User: The target is a DUF4268 domain-containing protein from Bacteroidota: MYSKTEAAQLRQAFWTAFGQYMQPVPNAEGLPTNWVNYKTGLKHVYFRLHADTRRATVSIDITHADAGLRELFFEQFRELCTMLEETTGETWIWEADSADEYGKPISRIYQELTPVNMFSREDWPRLISFFKPRIVALDEFWSTAQYAFDELR

The starting minibinder is: MIPITVALQLLYRLIRHFKRSVQGYPPEVREKLIRRLIKVYREIVSELEGQDEVSPEEFEKLMERIARAAREAKEILEEAAEHHHH

Modelled complex:
């Protein structure tokens, strides 16, 4: 059991450690990038890394407030499903109707690691081994796939 | 017969091959090639909607469409690069 202060410090320590670990890793264009706060270049489309006491996820989040726009972007990603699977080497879970941590509607395409607890330092190698290859593969995917979204800017 | 998922995997591997072949080019050149290849890929995905498989002969034609788009894009880019004659 962790106090709220201890939990906040461990969360910050984990993401700091992950960010430092990833610093020398170039993106698909050979350039430095912020792997912890990945920027897709599209509004309302995010690649997110998440972990808590029970699980971790790597996700593509589509956060348009308008449900029609969320559906349009989700279907565009669906068209690219084989690219995503080939680049990452795994299948992903597709949730057209999901919610963020505040209950706001989003669409989400994700991979999950469970059970894992980010507030247990002995789980940190498992978290890093889960996050690193997947966010790097998402970037590789995006280096080609982003151009399929040119008409949806 | 080739399952659609396998066909699309192989077509994407072909796209990645052509993408790697232009890694030494300026970013603008690489982007134009990639845009052309993704356009053809998206057309193929749309045409195959609702199908579970393609014949080997049909698959060869899909591969040739990708390869032709790559050759045409490279020819256009090489011609543009030559406009700086000395």
């Amino acid at each position: 059991m962790y106090s709220k202060t201890e939990a906040a410090q461990l969360r910050q320590a984990f993401w700091t450690a992950f960010g430092q670990y990833m610093q020398p890793v170039p993106n698909a264009e050979g350039l430095p990038t912020n792997w912890v706060n990945y920027k897709t270049g599209l509004k309302h489309v995010y690649f997110r890394l998440h972990a808590d006491t029970r699980r971790a996820t790597v996700s593509i989040d589509i956060t348009h407030a308008d449900a029609g726009l969320r559906e349009l972007f989700f279907e565009q990603f669906r068209e690219l499903c084989t690219m995503l699977e080939e680049t990452t080497g795994e299948t992903w879970i597709w949730e057209a109707d999901s919610a963020d941590e505040y209950g706001k509607p989003i669409s989400r395409i994700y991979q999950e690691l469970t059970p894992v607890n980010m507030f247990s330092r002995e789980d940190w190698p498992r978290l890093i081994s889960f996050f690193k290859p997947r966010i790097v593969a998402l970037d590789e995917f995006w280096s080609t796939a982003q151009y399929a979204f040119d008409e949806l800017r | 017969m080739i399952p659609i998922t396998v066909a699309l995997q192989l077509l994407y591997r072909l796209i990645r091959h052509f993408k790697r072949s232009v890694q030494g080019y300026p970013p603008e050149v690489r982007e134009k090639l990639i845009r052309r290849l993704i356009k053809v890929y998206r057309e193929i995905v749309s045409e195959l909607e609702g199908q579970d498989e393609v014949s080997p002969e049909e698959f060869e034609k899909l591969m040739e469409r990708i390869a032709r788009a790559a050759r045409e894009a490279k020819e256009i880019l090489e011609e543009a690069a030559e406009h700086h004659h000395h």

Advisor: All structures and binding outcomes here are computed, not measured.

User: The first round swaps binder residues Y12K, R16Q, R30M and I38V. On the target, Y12 touches M83, E86 and T87, R16 pairs with E86, R30 with E29, and I38 contacts M83, Y147 and A148. Does this sacrifice binding strength?

Advisor: Yes, predicted strength falls sharply, and no reliable pose emerges. Removing salt bridges while putting a charge beside target M83 may be responsible.

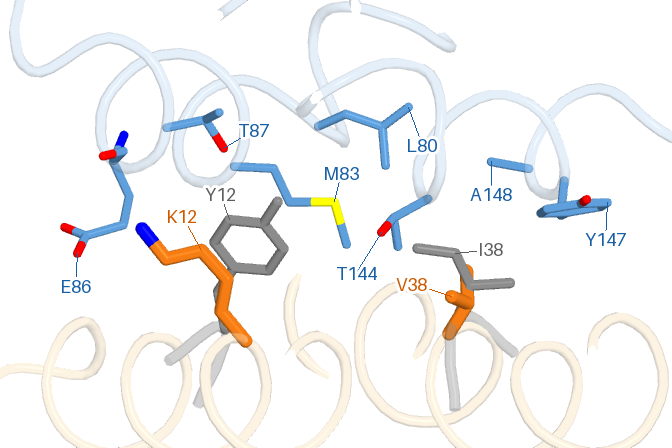
Y12K and I38V overlaid on the earlier pose near target M83, E86 and Y147, with old side chains gray, new ones orange and target residues blue. The close-ups each come from a single predicted structure, whose polar contacts are dashed; the text goes by what most predictions agree on, which may be fewer bonds.

User: L8 rests on target T82, R13 pairs with E86, I38 meets M83, and R42 reaches Q76, E79 and E151. Is binding better after L8R, R13T, I38Q and R42Y, or not?

Advisor: Not. It is predicted to be far worse, with no dependable pose. Lost charge pairs and polar replacements for greasy contacts probably add up.

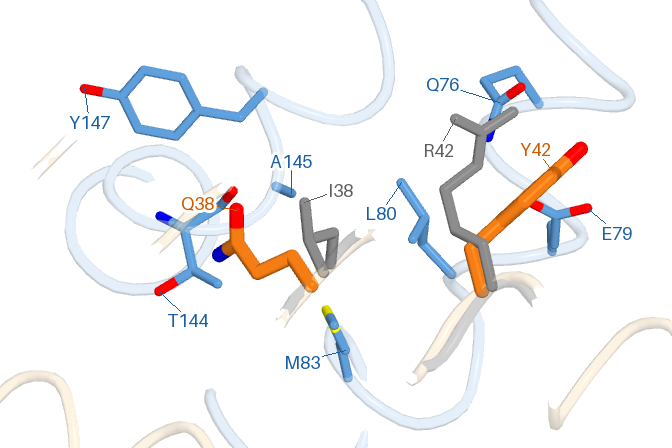
R42Y and I38Q overlaid on the earlier pose near target Q76, E79 and M83.

User: R13 and R16 pair with target E86, K19 hydrogen-bonds to S143 and T144, and Y41 lies against M83. Do R13Q, R16Q, K19Q and Y41H improve complementarity?

Advisor: No, modelled binding worsens greatly and the placement is uncertain. Neutral glutamines likely complement this acidic surface poorly.

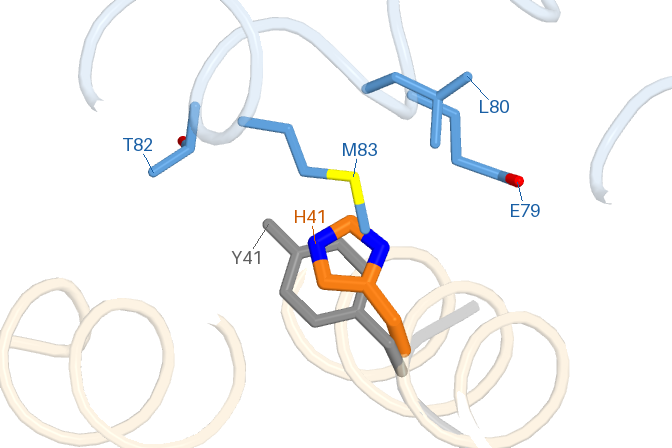
Y41H overlaid on the earlier pose near target E79 and M83.

User: P27 and K39, in the binder's second helix, make no lasting target contact. Do P27R and K39H make a better or a worse binder?

Advisor: A better one by prediction, and it becomes the parent sequence. Neither new residue holds a contact, though binder I15 gains target T144 and K19 trades hydrogen bonds for a salt bridge to E29. The contacts don't clearly explain the gain.

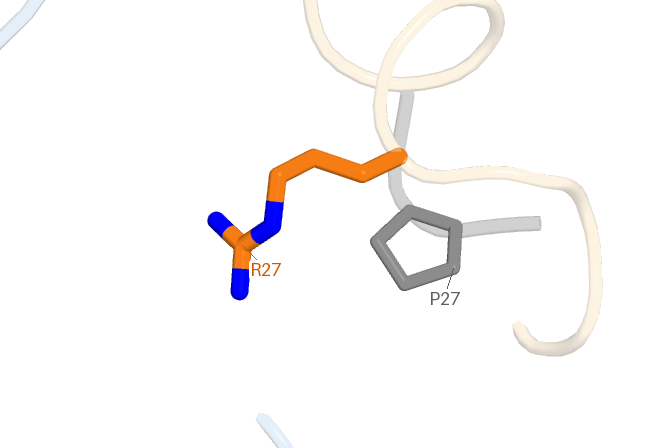
P27R, with no target residue close enough to draw.

User: Q9 grazes target T82 and E86, while E49, in a loop, has no stable contact. Is the Q9A, E49R variant predicted to be the better binder?

Advisor: No, predicted comparable, so the parent sequence stays. A9 grazes the same residues and R49 only brushes target E79, which suggests neither contributes much here.

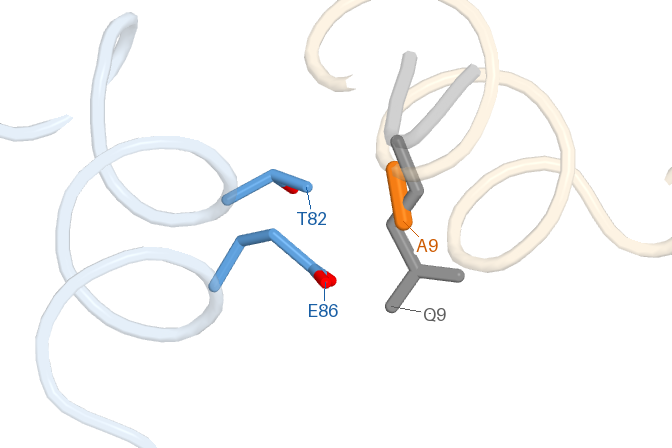
Q9A beside target T82 and E86.

User: R16 now pairs with target E140, K19 and R30 with E29, and Y41 sits on M83. Do R16L, K19Y, R30I and Y41H cost binding strength?

Advisor: Yes, a great deal in the prediction. The binder docks differently, with L16 on target Y147, Y19 on M83 and I30 on T82. The lost charges may have helped set its orientation.

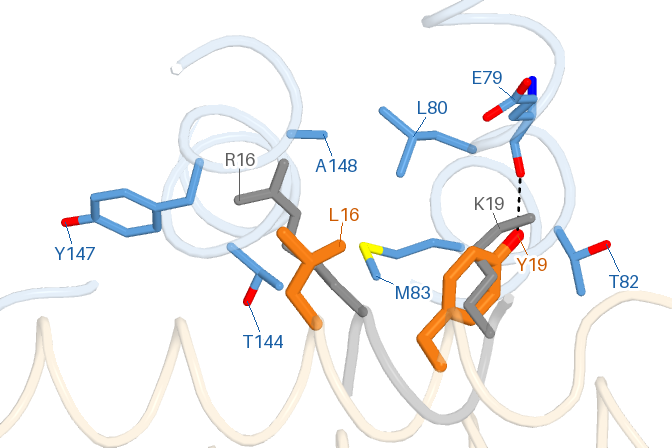
K19Y and R16L near target M83 and Y147, with the old binder overlaid on the new pose.

User: L8 touches target T82, and R13 pairs with E86. Is binding better after L8F and R13F?

Advisor: No, it is predicted to be worse. F8 keeps T82, but F13 hardly reaches E86, and binder R16 and K19 lose their salt bridges. A ring probably cannot replace arginine's charge here.

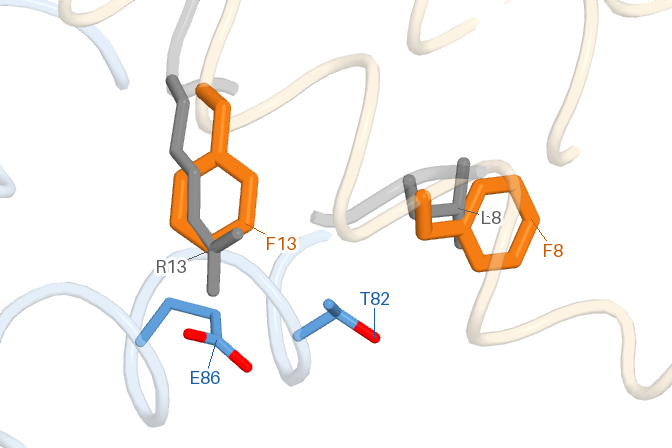
L8F and R13F beside target T82 and E86.

User: I34 contacts target T144 and Y147, while R42 meets Q76 and A148 and pairs with E151. Do I34M and R42E improve the fit?

Advisor: No, computed binding worsens. M34 loses T144, and E42 gives up the salt bridge and sits near target E79, where like charges likely repel.

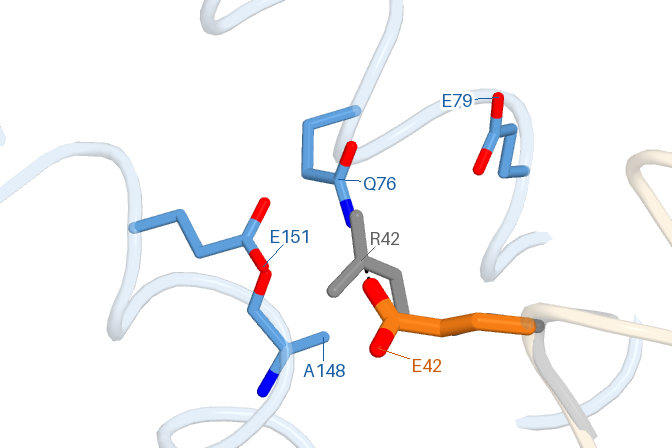
R42E among target Q76, E79, A148 and E151.

User: Y12 covers target M83 and E86 and hydrogen-bonds to T87, and R42 pairs with E151. Do Y12I and R42K give a better or a worse binder?

Advisor: A worse one, as modelled. I12 keeps M83 and E86 but not T87, and K42 keeps Q76 but not E151. Binder R13 and R16 also lose salt bridges, so the cost may be indirect.

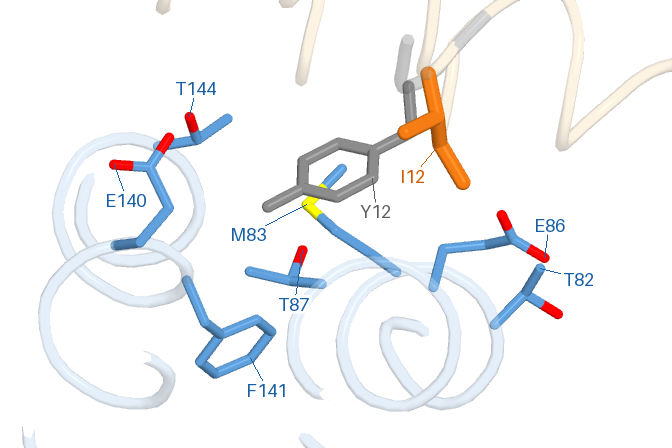
Y12I near target T82, M83, E86 and T87.

User: Q9 skims target T82 and E86, I38 contacts M83, T144, Y147 and A148, and R42 meets Q76, A148 and E151. Binder H83 has no steady partner. Is the Q9A, I38A, R42L, H83A variant predicted to be better?

Advisor: Yes, predicted better, and it is the new parent sequence. A9 and A83 add little contact, and A38 only skims T144 and Y147. L42 settles against target Q76, E79 and A148, and binder H39 gains a hydrogen bond to the Y147 backbone. Smaller side chains may let the helix seat better, though no swap is isolated.

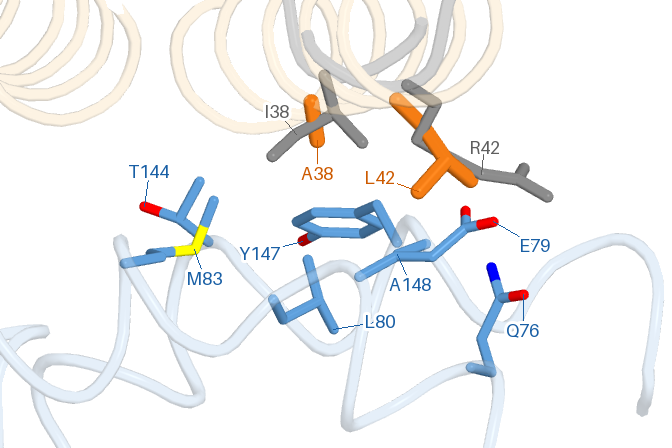
R42L and I38A near target Q76, E79, Y147 and A148.

User: A9 brushes target T82 and E86, and R27 brushes E29. Y12 and Y41 both lie on M83, and Y12 also on E86. Do A9D, Y12D, R27S and Y41F sacrifice strength?

Advisor: Yes, predicted strength collapses, leaving no trustworthy pose. Aspartates facing target E86 and greasy M83 are the likeliest cause.

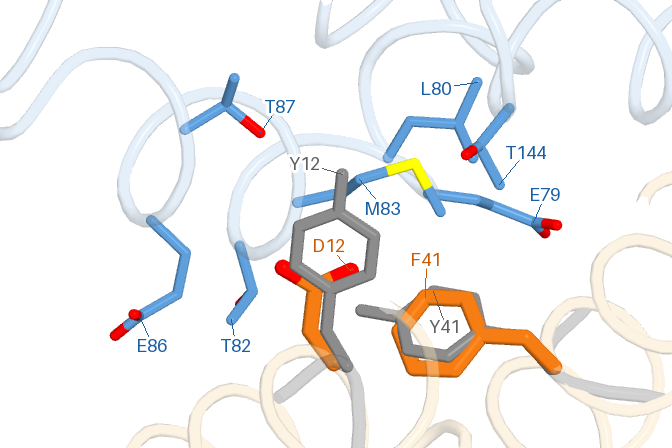
Y12D and Y41F overlaid on the earlier pose near target M83 and E86.

User: R13 pairs with target E86, which R16 grazes. K19 pairs with E140, and R35 with D150 while lying on Y147. Is binding better after R13A, R16D, K19E and R35L, or not?

Advisor: Not. It is expected to be far worse. The binder moves, with E19 pairing with target K132 and L35 near P125. Removing or reversing positive charges probably makes the acidic site inhospitable.

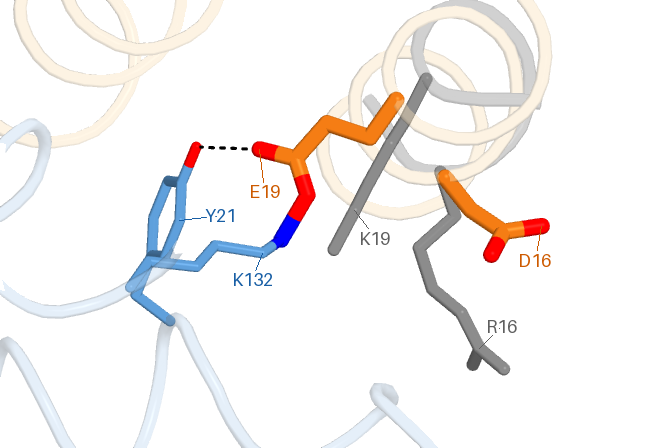
K19E and R16D with target Y21 and K132, the old binder overlaid on the new pose.

User: A9 skims target E86, Y12 covers M83, R35 holds Y147 and D150, and L42 meets Q76, E79 and A148. Do A9V, Y12L, R35G and L42F improve complementarity?

Advisor: No, modelled binding worsens greatly. V9 and L12 touch E86, and F42 shifts toward target L80 and A145. G35 loses the salt bridge and most contact with Y147, and glycine may also loosen the helix.

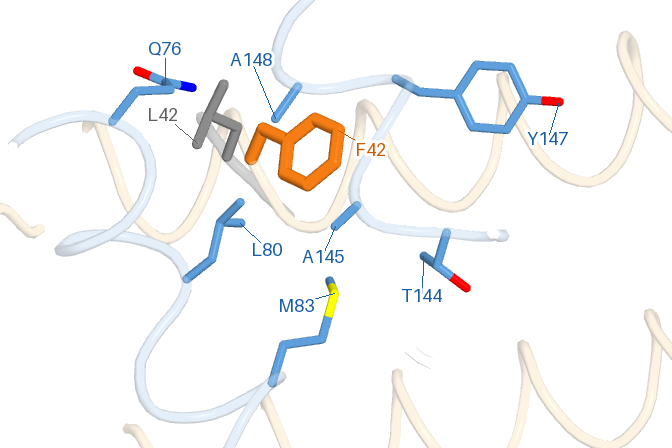
L42F among target L80, A145, Y147 and A148.

User: I15 just reaches target T144, and Y41 rests on M83. Do I15Y and Y41Q make a better or a worse binder?

Advisor: A much worse one by prediction, with no credible pose. Y15 may crowd the interface, or Q41 may cover M83 poorly.

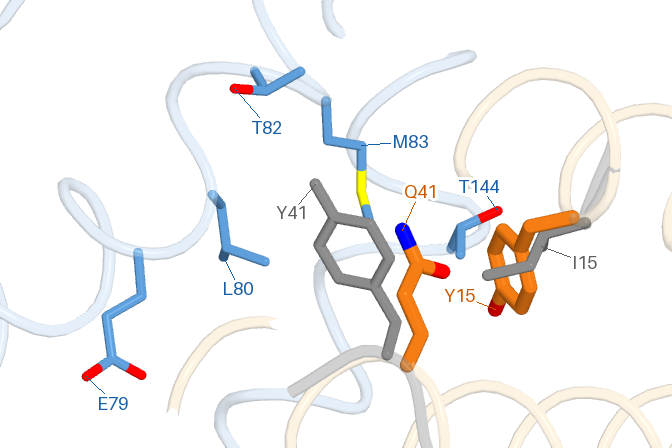
Y41Q and I15Y overlaid on the earlier pose near target M83 and T144.

User: A9 and R16 graze target E86, A38 skims T144 and Y147, and L42 contacts Q76, E79 and A148. Is the A9K, R16N, A38L, L42S variant predicted to be better?

Advisor: No, predicted worse. K9 and N16 make only glancing contact. L38 reaches target M83, Y147 and A148, but S42 loses touch and binder H39 releases Y147 and D150. Bulk may be less useful at 38 than at 42.

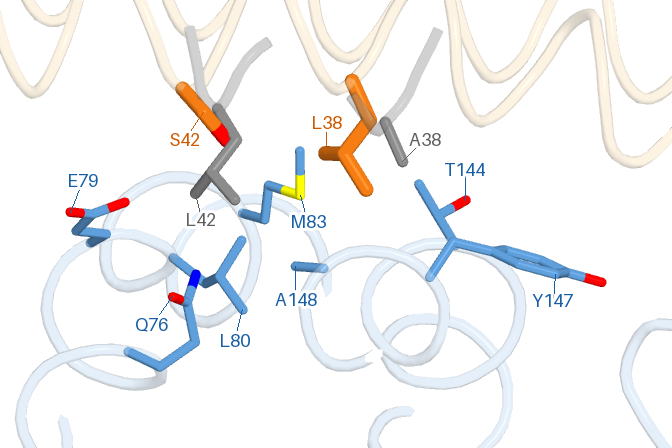
A38L and L42S near target M83, Y147 and A148.

User: Y12 contacts target M83, E86, T87 and T144, E31 and I34 lean on Y147, I34 also on T144, and E49 has no steady partner. Do Y12V, E31Q, I34T and E49R sacrifice strength?

Advisor: No, predicted strength improves, and these swaps are kept. V12 retains M83 and E86, T34 retains T144 and Y147, and Q31 only brushes Y147. R49 forms a salt bridge with target E79. Shedding negative charge plausibly helps, although E49R with Q9A brought no clear gain earlier.

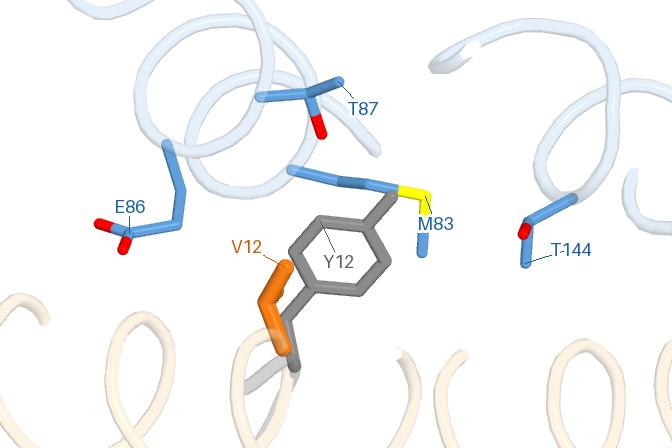
Y12V beside target M83, E86, T87 and T144.

User: Which design is best overall, and what does this target want?

Advisor: That last variant, predicted to bind far better than the start: MIPITVALALLVRLIRHFKRSVQGYPREVRQKLTRRLAHVYLEIVSELRGQDEVSPEEFEKLMERIARAAREAKEILEEAAEAHHH

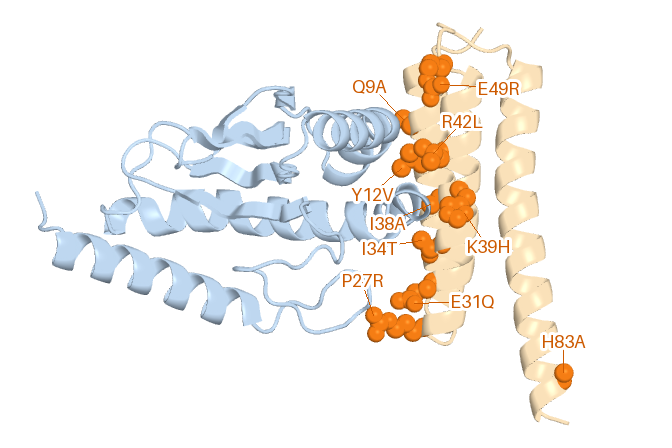
The final complex, target pale blue and binder pale orange, with side chains changed from the start as orange spheres.

The predictions favor positive binder side chains facing the target's acids: R13 at E86, R35 at D150 and R49 at E79. Binder K19 hydrogen-bonds to target S143 and T144, and H39 to D150 and the Y147 backbone.

They also favor uncharged packing, with binder L8 on target T82, V12 and Y41 on M83, T34 on T144 and Y147, L42 on A148 and V45 against E79. Small side chains suffice at binder positions 12, 34 and 38.

They disfavor acids near the target's acidic residues, charges at binder position 12, and replacing R13, R16, K19, R35 or Y41. Since every round combines swaps, these preferences for single positions remain inferences.